Fitting an antibody to a Kazal-type inhibitor

The surface this antibody covers is a mostly hydrophobic loop flanked by helical stretches, which add glutamates, an arginine and more nonpolar side chains. It belongs to serine peptidase inhibitor, Kazal type 4, from a ray-finned fish (Actinopterygii).

Target sequence: MSTGVLLFGLLLLLTSGAEGSYGSTRTPVCAELAEILACPMNLAPVCGSDGNTYANECLLCVERLRTKSEILITRDGGC

Starting antibody Fv: VH: QVQLQQSDAELVKPGASVKISCKASGYNFTSSSMHWAKQKPEQGLEWIGYIDPSNGDTKYNEKFKGKATLTADKSSSTAYMQLNSLTSEDSAVYFCKRFRKNHWGQGTTLTVSS VL: DIQMTQSPASLSVSVGETVTITCRASENVHHVLAWYQQKQGKSPQLLVYAADVLKDGVPSRFSGSGSGTQYSLKINSLQSEDFGSYYCQHTLDYPWTFGGGTRLEIK

Backbone model:
């Protein structure tokens, strides 16, 4: 997925430079949300739609589970 | 419906080996790693390691390298842990547990006695 | 390795009291921490996961809290069926480690 590219960046959904949030936003793959799971040890930071940097996608999934929030990944890498 | 059925308690002599089994049912055996833990009353719970049944990959706690060997048989949906060169320090209850789920075997008591 | 230091090692308390058990991790475990209850002769049973999410079917008198390196399990209005041992475990990085356990005895 291209960084900063909208799903269809061509739709001009740009507001205050927010186009990146749509073009790179994705739903995290949380294999199981019913009970906490072990996280893999890989360092692969992601930026959450809540503005937080997570050390990897698994830790973002833990936060979704804890808060019952629909946190999306707005970009690969830290915020 | 998920069940992890472990083999019966063992009473063995020092120096012997034992192989503890953990038969899985109610889920796709190769879709999830099988973990093992040791529990002694005085020392609590210790993680031993895991095996990935899909490819046979293992990872061990350094404390148990050389002591424990983990294997899996896909055709019988059964994971195994072999413990070698048994001493009284190996007397414990051993559990299997599915990765990322709250599914535990019932425990297998090992007693090493001269 | 991430070390889990659990306290107290044992407690003797009366029904109706409030109990708090703590676990300290040697490094941040990012809420990837579970609490288990274990009855004599049984496998551990999950009470709380993700540090503060109560497993379905667990009585609401149990609650988890904490972040970073400090986590707690609280039992309000203790009942006679709550006796047993309690363990925390992190599952963030290998090796997974458990706290040393807390034996809870009812007076």
């Amino acid at each position: 997925m291209s960084t900063g590219v909208l799903l269809f960046g061509l739709l001009l959904l740009l507001t205050s430079g927010a186009e990146g949030s749509y073009g790179s936003t994705r739903t995290p793959v949380c294999a199981e949300l019913a009970e906490i799971l072990a996280c893999p040890m890989n360092l692969a930071p992601v930026c959450g739609s809540d503005g937080n940097t997570y050390a990897n996608e698994c830790l973002l999934c833990v936060e979704r589970l804890r808060t019952k929030s629909e946190i999306l990944i707005t970009r690969d890498g830290g915020c | 419906q998920v069940q992890l059925q472990q083999s019966d308690a063992e009473l063995v002599k020092p120096g012997a080996s034992v192989k503890i089994s953990c038969k899985a049912s109610g889920y796709n055996f190769t879709s999830s790693s099988m973990h093992w833990a040791k529990q002694k009353p005085e020392q609590g719970l210790e993680w031993i390691g895991y095996i990935d049944p899909s490819n046979g990959d293992t990872k061990y706690n350094e404390k148990f390298k050389g002591k424990a060997t983990l294997t899996a048989d896909k055709s019988s949906s059964t994971a195994y842990m072999q413990l070698n060169s048994l001493t009284s320090e190996d007397s414990a209850v051993y559990f299997c547990k599915r990765f990322r789920k709250n599914h535990w075997g019932q425990g297998t008591t090992l007693t090493v006695s001269s | 390795d991430i070390q889990m230091t659990q306290s107290p090692a044992s407690l003797s308390v009366s029904v109706g009291e409030t109990v708090t058990i703590t676990c300290r991790a040697s490094e941040n475990v990012h809420h990837v921490l579970a609490w288990y209850q274990q009855k004599q002769g049984k496998s551990p049973q999950l009470l709380v996961y993700a540090a503060d999410v109560l497993k379905d079917g667990v009585p609401s008198r149990f609650s988890g809290s904490g972040s970073g390196t400090q986590y707690s399990l609280k039992i309000n209005s203790l009942q006679s069926e709550d006796f047993g041992s309690y363990y925390c475990q992190h599952t963030l990085d290998y090796p997974w480690t458990f706290g040393g356990g807390t034996r809870l005895e009812i007076k």

Residues are numbered sequentially along each chain, rather than by an antibody convention. All structures and binding effects described here are computed predictions, and none is an experimental measurement. Each trial modifies the working design, meaning the best design so far.

Trial 1, heavy-chain N102K, does not appreciably alter the predicted association with the target. Both side chains at this CDR-H3 position only graze target E35, so the added positive charge finds no salt bridge. New contacts from light-chain T91 and L92 to target I36 and C39, respectively, bring no evident benefit, and the asparagine stays.

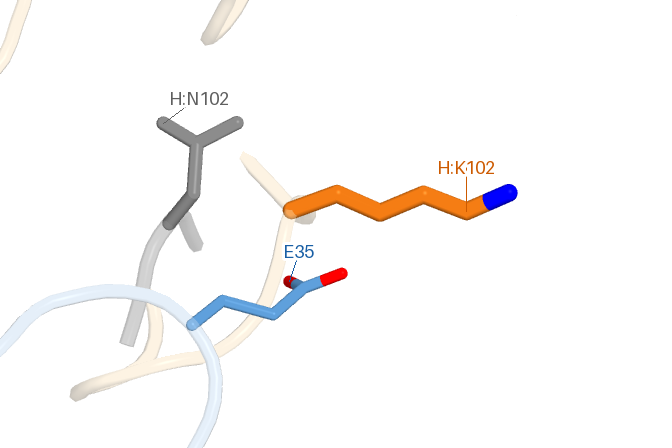
Heavy-chain N102K near target E35, with the old side chain in gray, the new one in orange and the target in blue. Only one of the repeated predictions is pictured each time, with dashes for its possible hydrogen bonds; a bond that most other predictions lack is treated as absent in the text.

Trial 2 pairs light-chain Y49F with light-chain D93W, and is neutral for predicted binding. Without its hydroxyl, framework position 49 loses a hydrogen bond to the backbone of target A34, but the ring still lies against target E35 and adds L37 and L65. In CDR-L3, tryptophan rests on target M41 as aspartate does. Heavy-chain R100 gains a hydrogen bond to the backbone of target A38. Gains and losses may cancel, and neither replacement is kept.

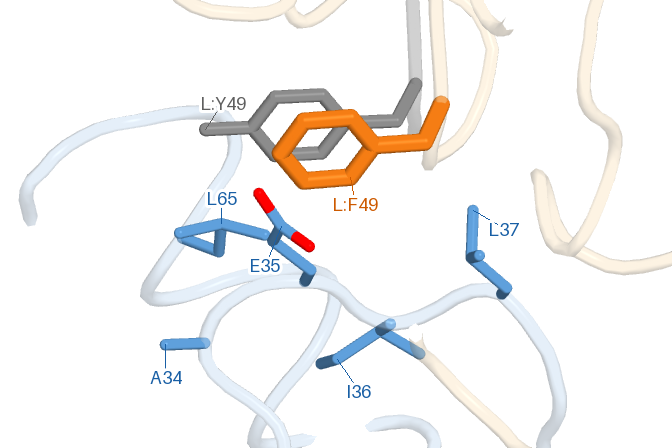
Light-chain Y49F with target A34, E35, I36, L37 and L65.

Carrying heavy-chain K101L and light-chain Y49D in trial 3, the binder is impaired in predicted binding. In the working design, the CDR-H3 lysine brushes target E35 and L37, while the tyrosine engages target A34 and E35. The variant cannot be placed reliably, so its contacts are unknown. An aspartate near target E35 could be repelled, but the lysine replacement may also contribute. Both are discarded.

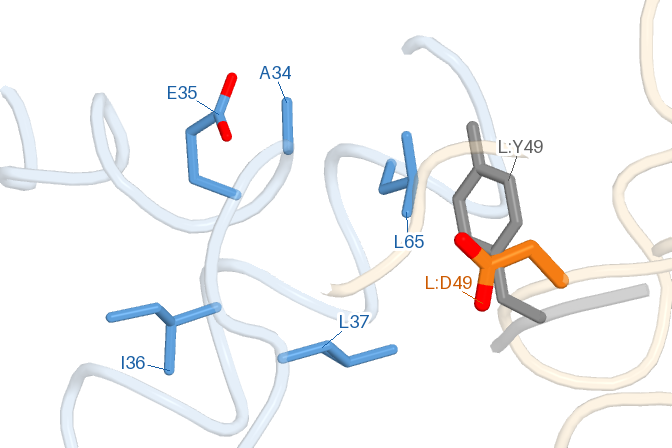
Light-chain Y49D with target A34, E35, I36, L37 and L65.

In trial 4, heavy-chain R100V and light-chain Y49V leave the modelled association about where it was. The CDR-H3 arginine, which only skims the target, gives way to a valine against target E35, and heavy-chain K101 forms a salt bridge with that glutamate. Light-chain position 49 trades its contacts with target A34 and E35 for one with L37. The interface seems to rearrange without net profit, and the working design stands.

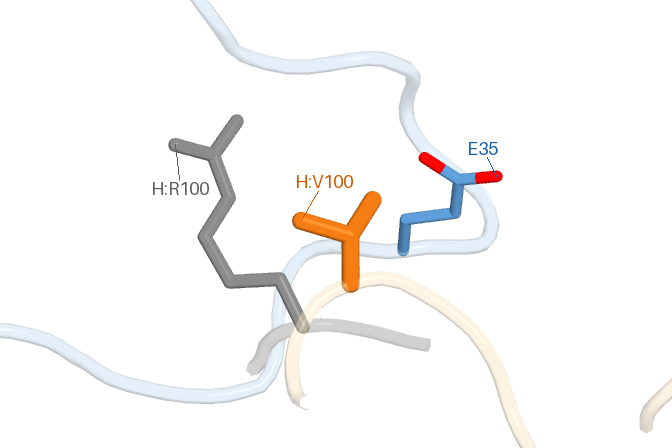
Heavy-chain R100V beside target E35, with the earlier binder superimposed on the new pose.

Trial 5 combines heavy-chain F99L with light-chain Y94G, and is a winner for predicted binding. In CDR-H3, the phenylalanine's contact with target A38 is exchanged for a leucine contact with target I36. CDR-L3 position 94 has no lasting target contact before or after, yet its neighbors gain some: light-chain L92 meets target C39, and light-chain D93 forms a backbone-to-backbone hydrogen bond with it. Heavy-chain K101 makes the same kind of bond with target E35, which light-chain Y49 releases.

A smaller side chain in one loop and a flexible glycine in the other may let the main chains settle closer to the target, although the two effects cannot be separated. Both replacements enter the working design.

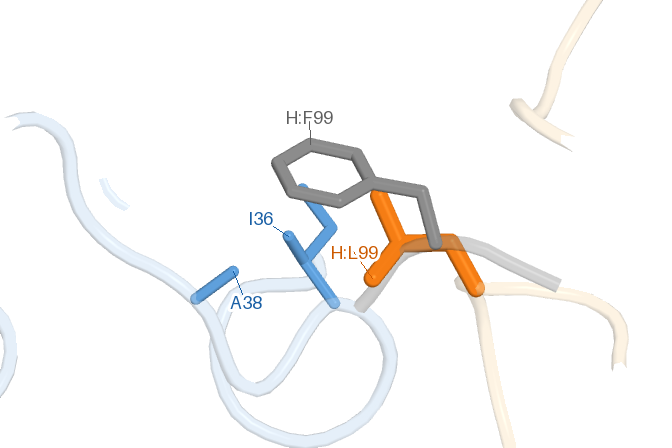
Heavy-chain F99L with target I36 and A38.

With light-chain H31I and light-chain Y49W in trial 6, the binder is greatly impaired in computed binding. The CDR-L1 isoleucine touches target V62 and R66 but cannot reproduce the histidine's hydrogen bond to R66. Tryptophan keeps the tyrosine's contact with target L37 but loses target L65, as does light-chain V53. The missing polar bond, the bulkier ring or both could be responsible, and the pair is dropped.

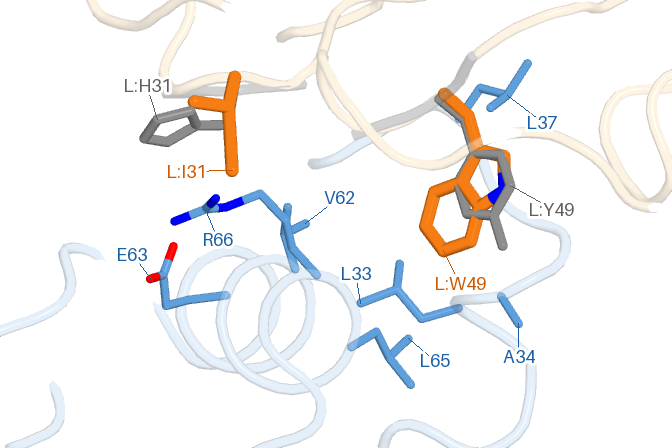
Light-chain Y49W and H31I among target residues including L37, V62, L65 and R66.

Trial 7, light-chain L92Y, sharply weakens the predicted association. The CDR-L3 leucine lies on target C39 and M41, whereas tyrosine lies on M41 and L59, and the binder shifts. Heavy-chain L99 now meets target A38 and light-chain Y49 returns to target A34 and E35, while the backbone bond between heavy-chain K101 and target E35 is lost. These contacts resemble the starting ones, suggesting that the larger ring undoes part of the fit gained in trial 5. Leucine stays.

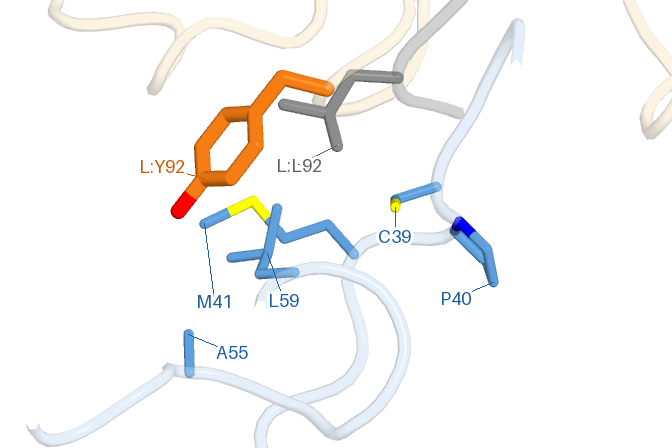
Light-chain L92Y with target C39, P40, M41, A55 and L59.

Trial 8, heavy-chain R100K, counts as neutral for modelled binding. Arginine at this stage forms a salt bridge with target E32, while lysine leans on target I36 instead. That particular bridge therefore appears dispensable, but with nothing gained the working design keeps arginine.

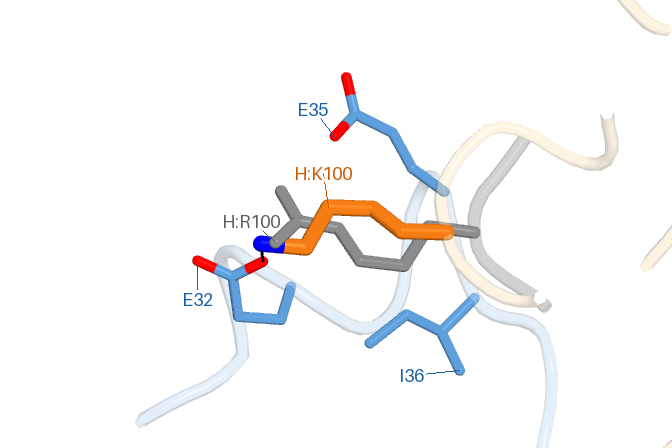
Heavy-chain R100K with target E32, E35 and I36.

Carrying light-chain D93G in trial 9, the binder is improved in predicted binding. Aspartate touches target P40 and M41 and hydrogen-bonds to the M41 backbone. Glycine gives all this up and retains only the main-chain bond to target C39, so the contacts alone do not explain the gain. Glycine may allow that bond with less strain, or avoid the cost of partly burying a charge on a nonpolar patch. The replacement is carried forward.

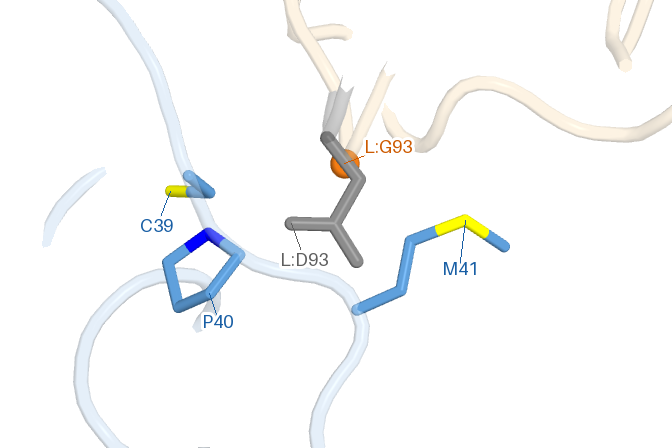
Light-chain D93G with target C39, P40 and M41.

In trial 10, light-chain G93V greatly weakens the computed association relative to the new working design. Valine reaches target M41, but the backbone bond to target C39 disappears. Size alone is a doubtful explanation, since tryptophan is tolerated here in the different setting of trial 2. More plausibly, valine's branching next to the main chain disfavors the required loop shape. Glycine is retained.

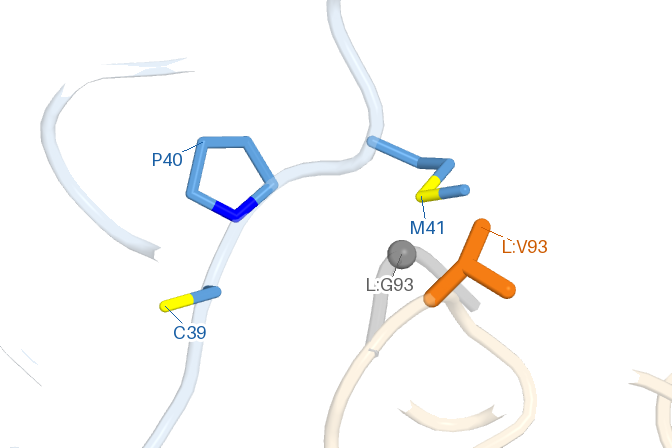
Light-chain G93V with target C39, P40 and M41.

Trial 11, light-chain Y49L, is a draw for predicted binding. Leucine preserves the tyrosine's contact with target L37 and adds target L65, while light-chain A50 comes against target R66. An aromatic ring seems unnecessary for covering this hydrophobic patch, but leucine offers no clear advantage and is not adopted.

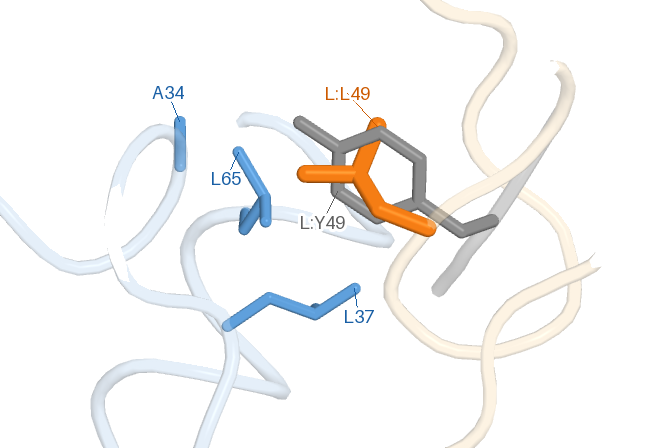
Light-chain Y49L with target A34, L37 and L65.

With light-chain V32L in trial 12, the binder is essentially unchanged in expected binding. The longer CDR-L1 side chain still covers target A38 and C39 and extends to V62. However, neighboring light-chain H31 loses its hydrogen bond to target R66, which may offset the extra packing. Valine remains.

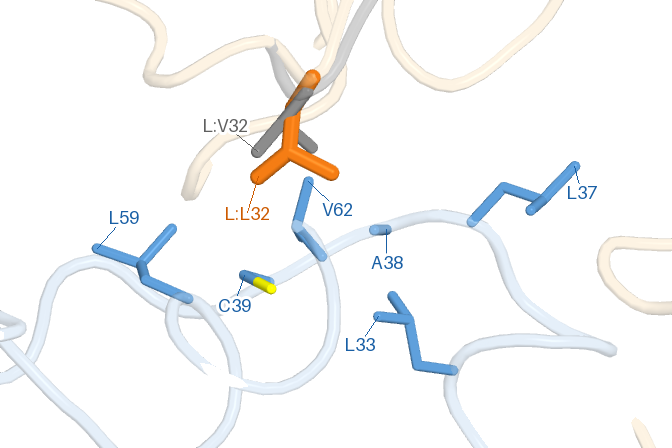
Light-chain V32L among target residues including A38, C39 and V62.

Trial 13, light-chain A50T, strengthens the predicted association. Alanine in CDR-L2 scarcely reaches target V62 and R66, whereas threonine sits against both. These residues lie about one helical turn apart, and the modestly larger side chain probably fills spare room beside them without displacing its neighbors. Threonine joins the working design.

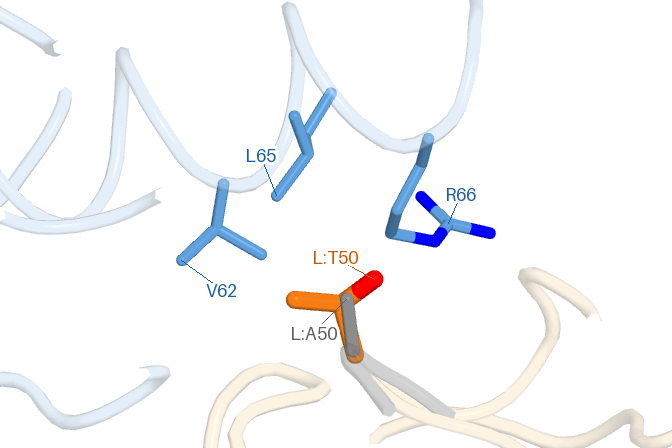
Light-chain A50T with target V62, L65 and R66.

Trial 14, heavy-chain K101H, is neutral for computed binding. Histidine adds some packing against target E35 and keeps the backbone-to-backbone bond with it. Because that bond uses main-chain atoms, it can plausibly be supplied by either residue. The working design keeps lysine.

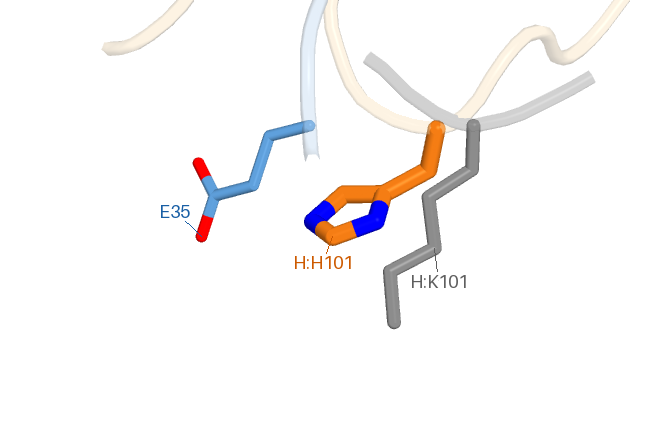
Heavy-chain K101H beside target E35.

Carrying light-chain G93P in trial 15, the binder is severely impaired in predicted binding. No dependable model of this complex emerges, so the explanation must come from chemistry. Proline restricts the backbone and has no amide hydrogen to donate, either of which could disrupt the pairing that glycine makes with target C39. The replacement is rejected.

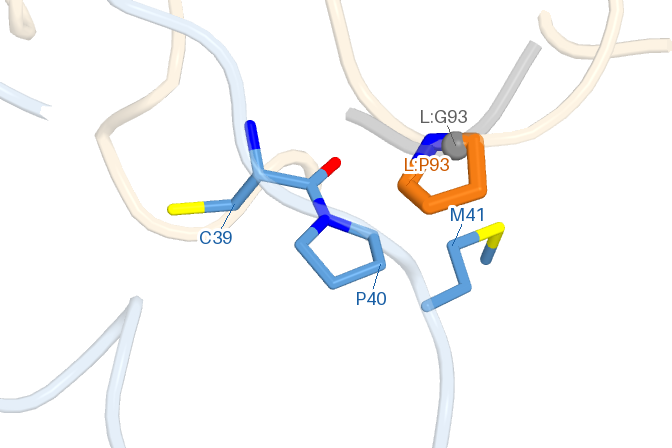
Light-chain G93P with target C39, P40 and M41, the variant superimposed on the earlier design's pose.

In trial 16, light-chain D52V and light-chain L92Y together weaken the modelled association. The CDR-L2 valine touches target R66 but cannot replace the aspartate's salt bridge. Light-chain T50 and V53 also lose that arginine, although T50 picks up target L65. Tyrosine keeps the leucine's contacts with target C39 and M41 and adds P40 and L59. The loosened hold on target R66 may be costly, but tyrosine is already unfavorable alone in trial 7, so the share due to valine is uncertain. Neither is kept.

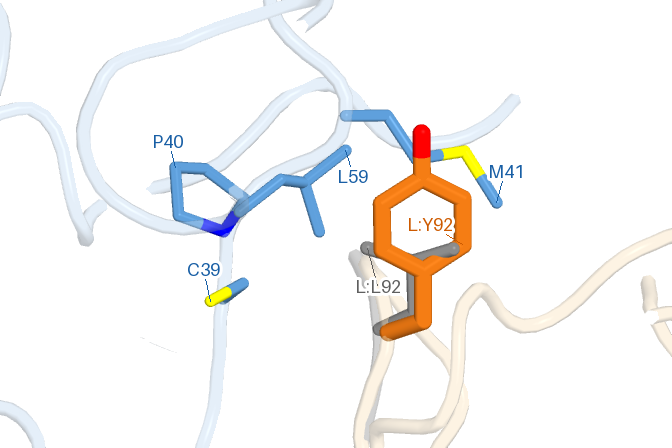
Light-chain L92Y with target C39, P40, M41 and L59, the earlier binder superimposed on the new pose.

The best design overall is the one from trial 13, carrying heavy-chain F99L and light-chain A50T, D93G and Y94G. Its predicted binding is far better than that of the starting antibody, and its interface is modelled with confidence.

Final sequence: VH: QVQLQQSDAELVKPGASVKISCKASGYNFTSSSMHWAKQKPEQGLEWIGYIDPSNGDTKYNEKFKGKATLTADKSSSTAYMQLNSLTSEDSAVYFCKRLRKNHWGQGTTLTVSS VL: DIQMTQSPASLSVSVGETVTITCRASENVHHVLAWYQQKQGKSPQLLVYTADVLKDGVPSRFSGSGSGTQYSLKINSLQSEDFGSYYCQHTLGGPWTFGGGTRLEIK

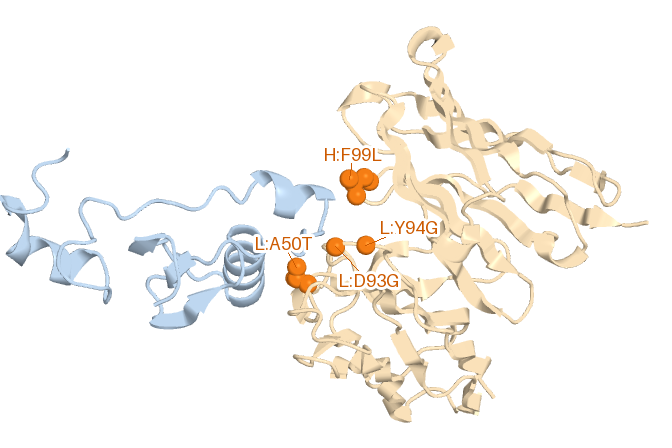
The whole final complex, with the target in pale blue, the binder in pale orange and the side chains that differ from the start as orange spheres.

For this target, the predictions favor main-chain pairing along the exposed loop and the adjoining helix: light-chain T91 and G93 with target C39, and heavy-chain K101 with target E35. Glycine is the preferred residue among those tried at light-chain 93, and heavy-chain L99 and light-chain G94 are favored as a pair. Hydrophobic side chains surround these bonds. Heavy-chain L99 covers target I36, light-chain V32 and W96 cover target A38, and light-chain L92 covers target C39 and M41. Light-chain 49, over target L37, accepts tyrosine or a moderately sized nonpolar residue.

At target V62 and R66, the favored arrangement is a small packing residue, light-chain T50, with polar partners for the arginine at light-chain H31 and D52. Heavy-chain R100 forms salt bridges with target E32 and E35, though this region appears more tolerant of change. The predictions argue against valine or proline at light-chain 93 and tyrosine at light-chain 92. Aspartate or tryptophan at light-chain 49, leucine at heavy-chain 101 and removal of the polar partners of target R66 also deserve caution, though the evidence against them comes only from paired replacements.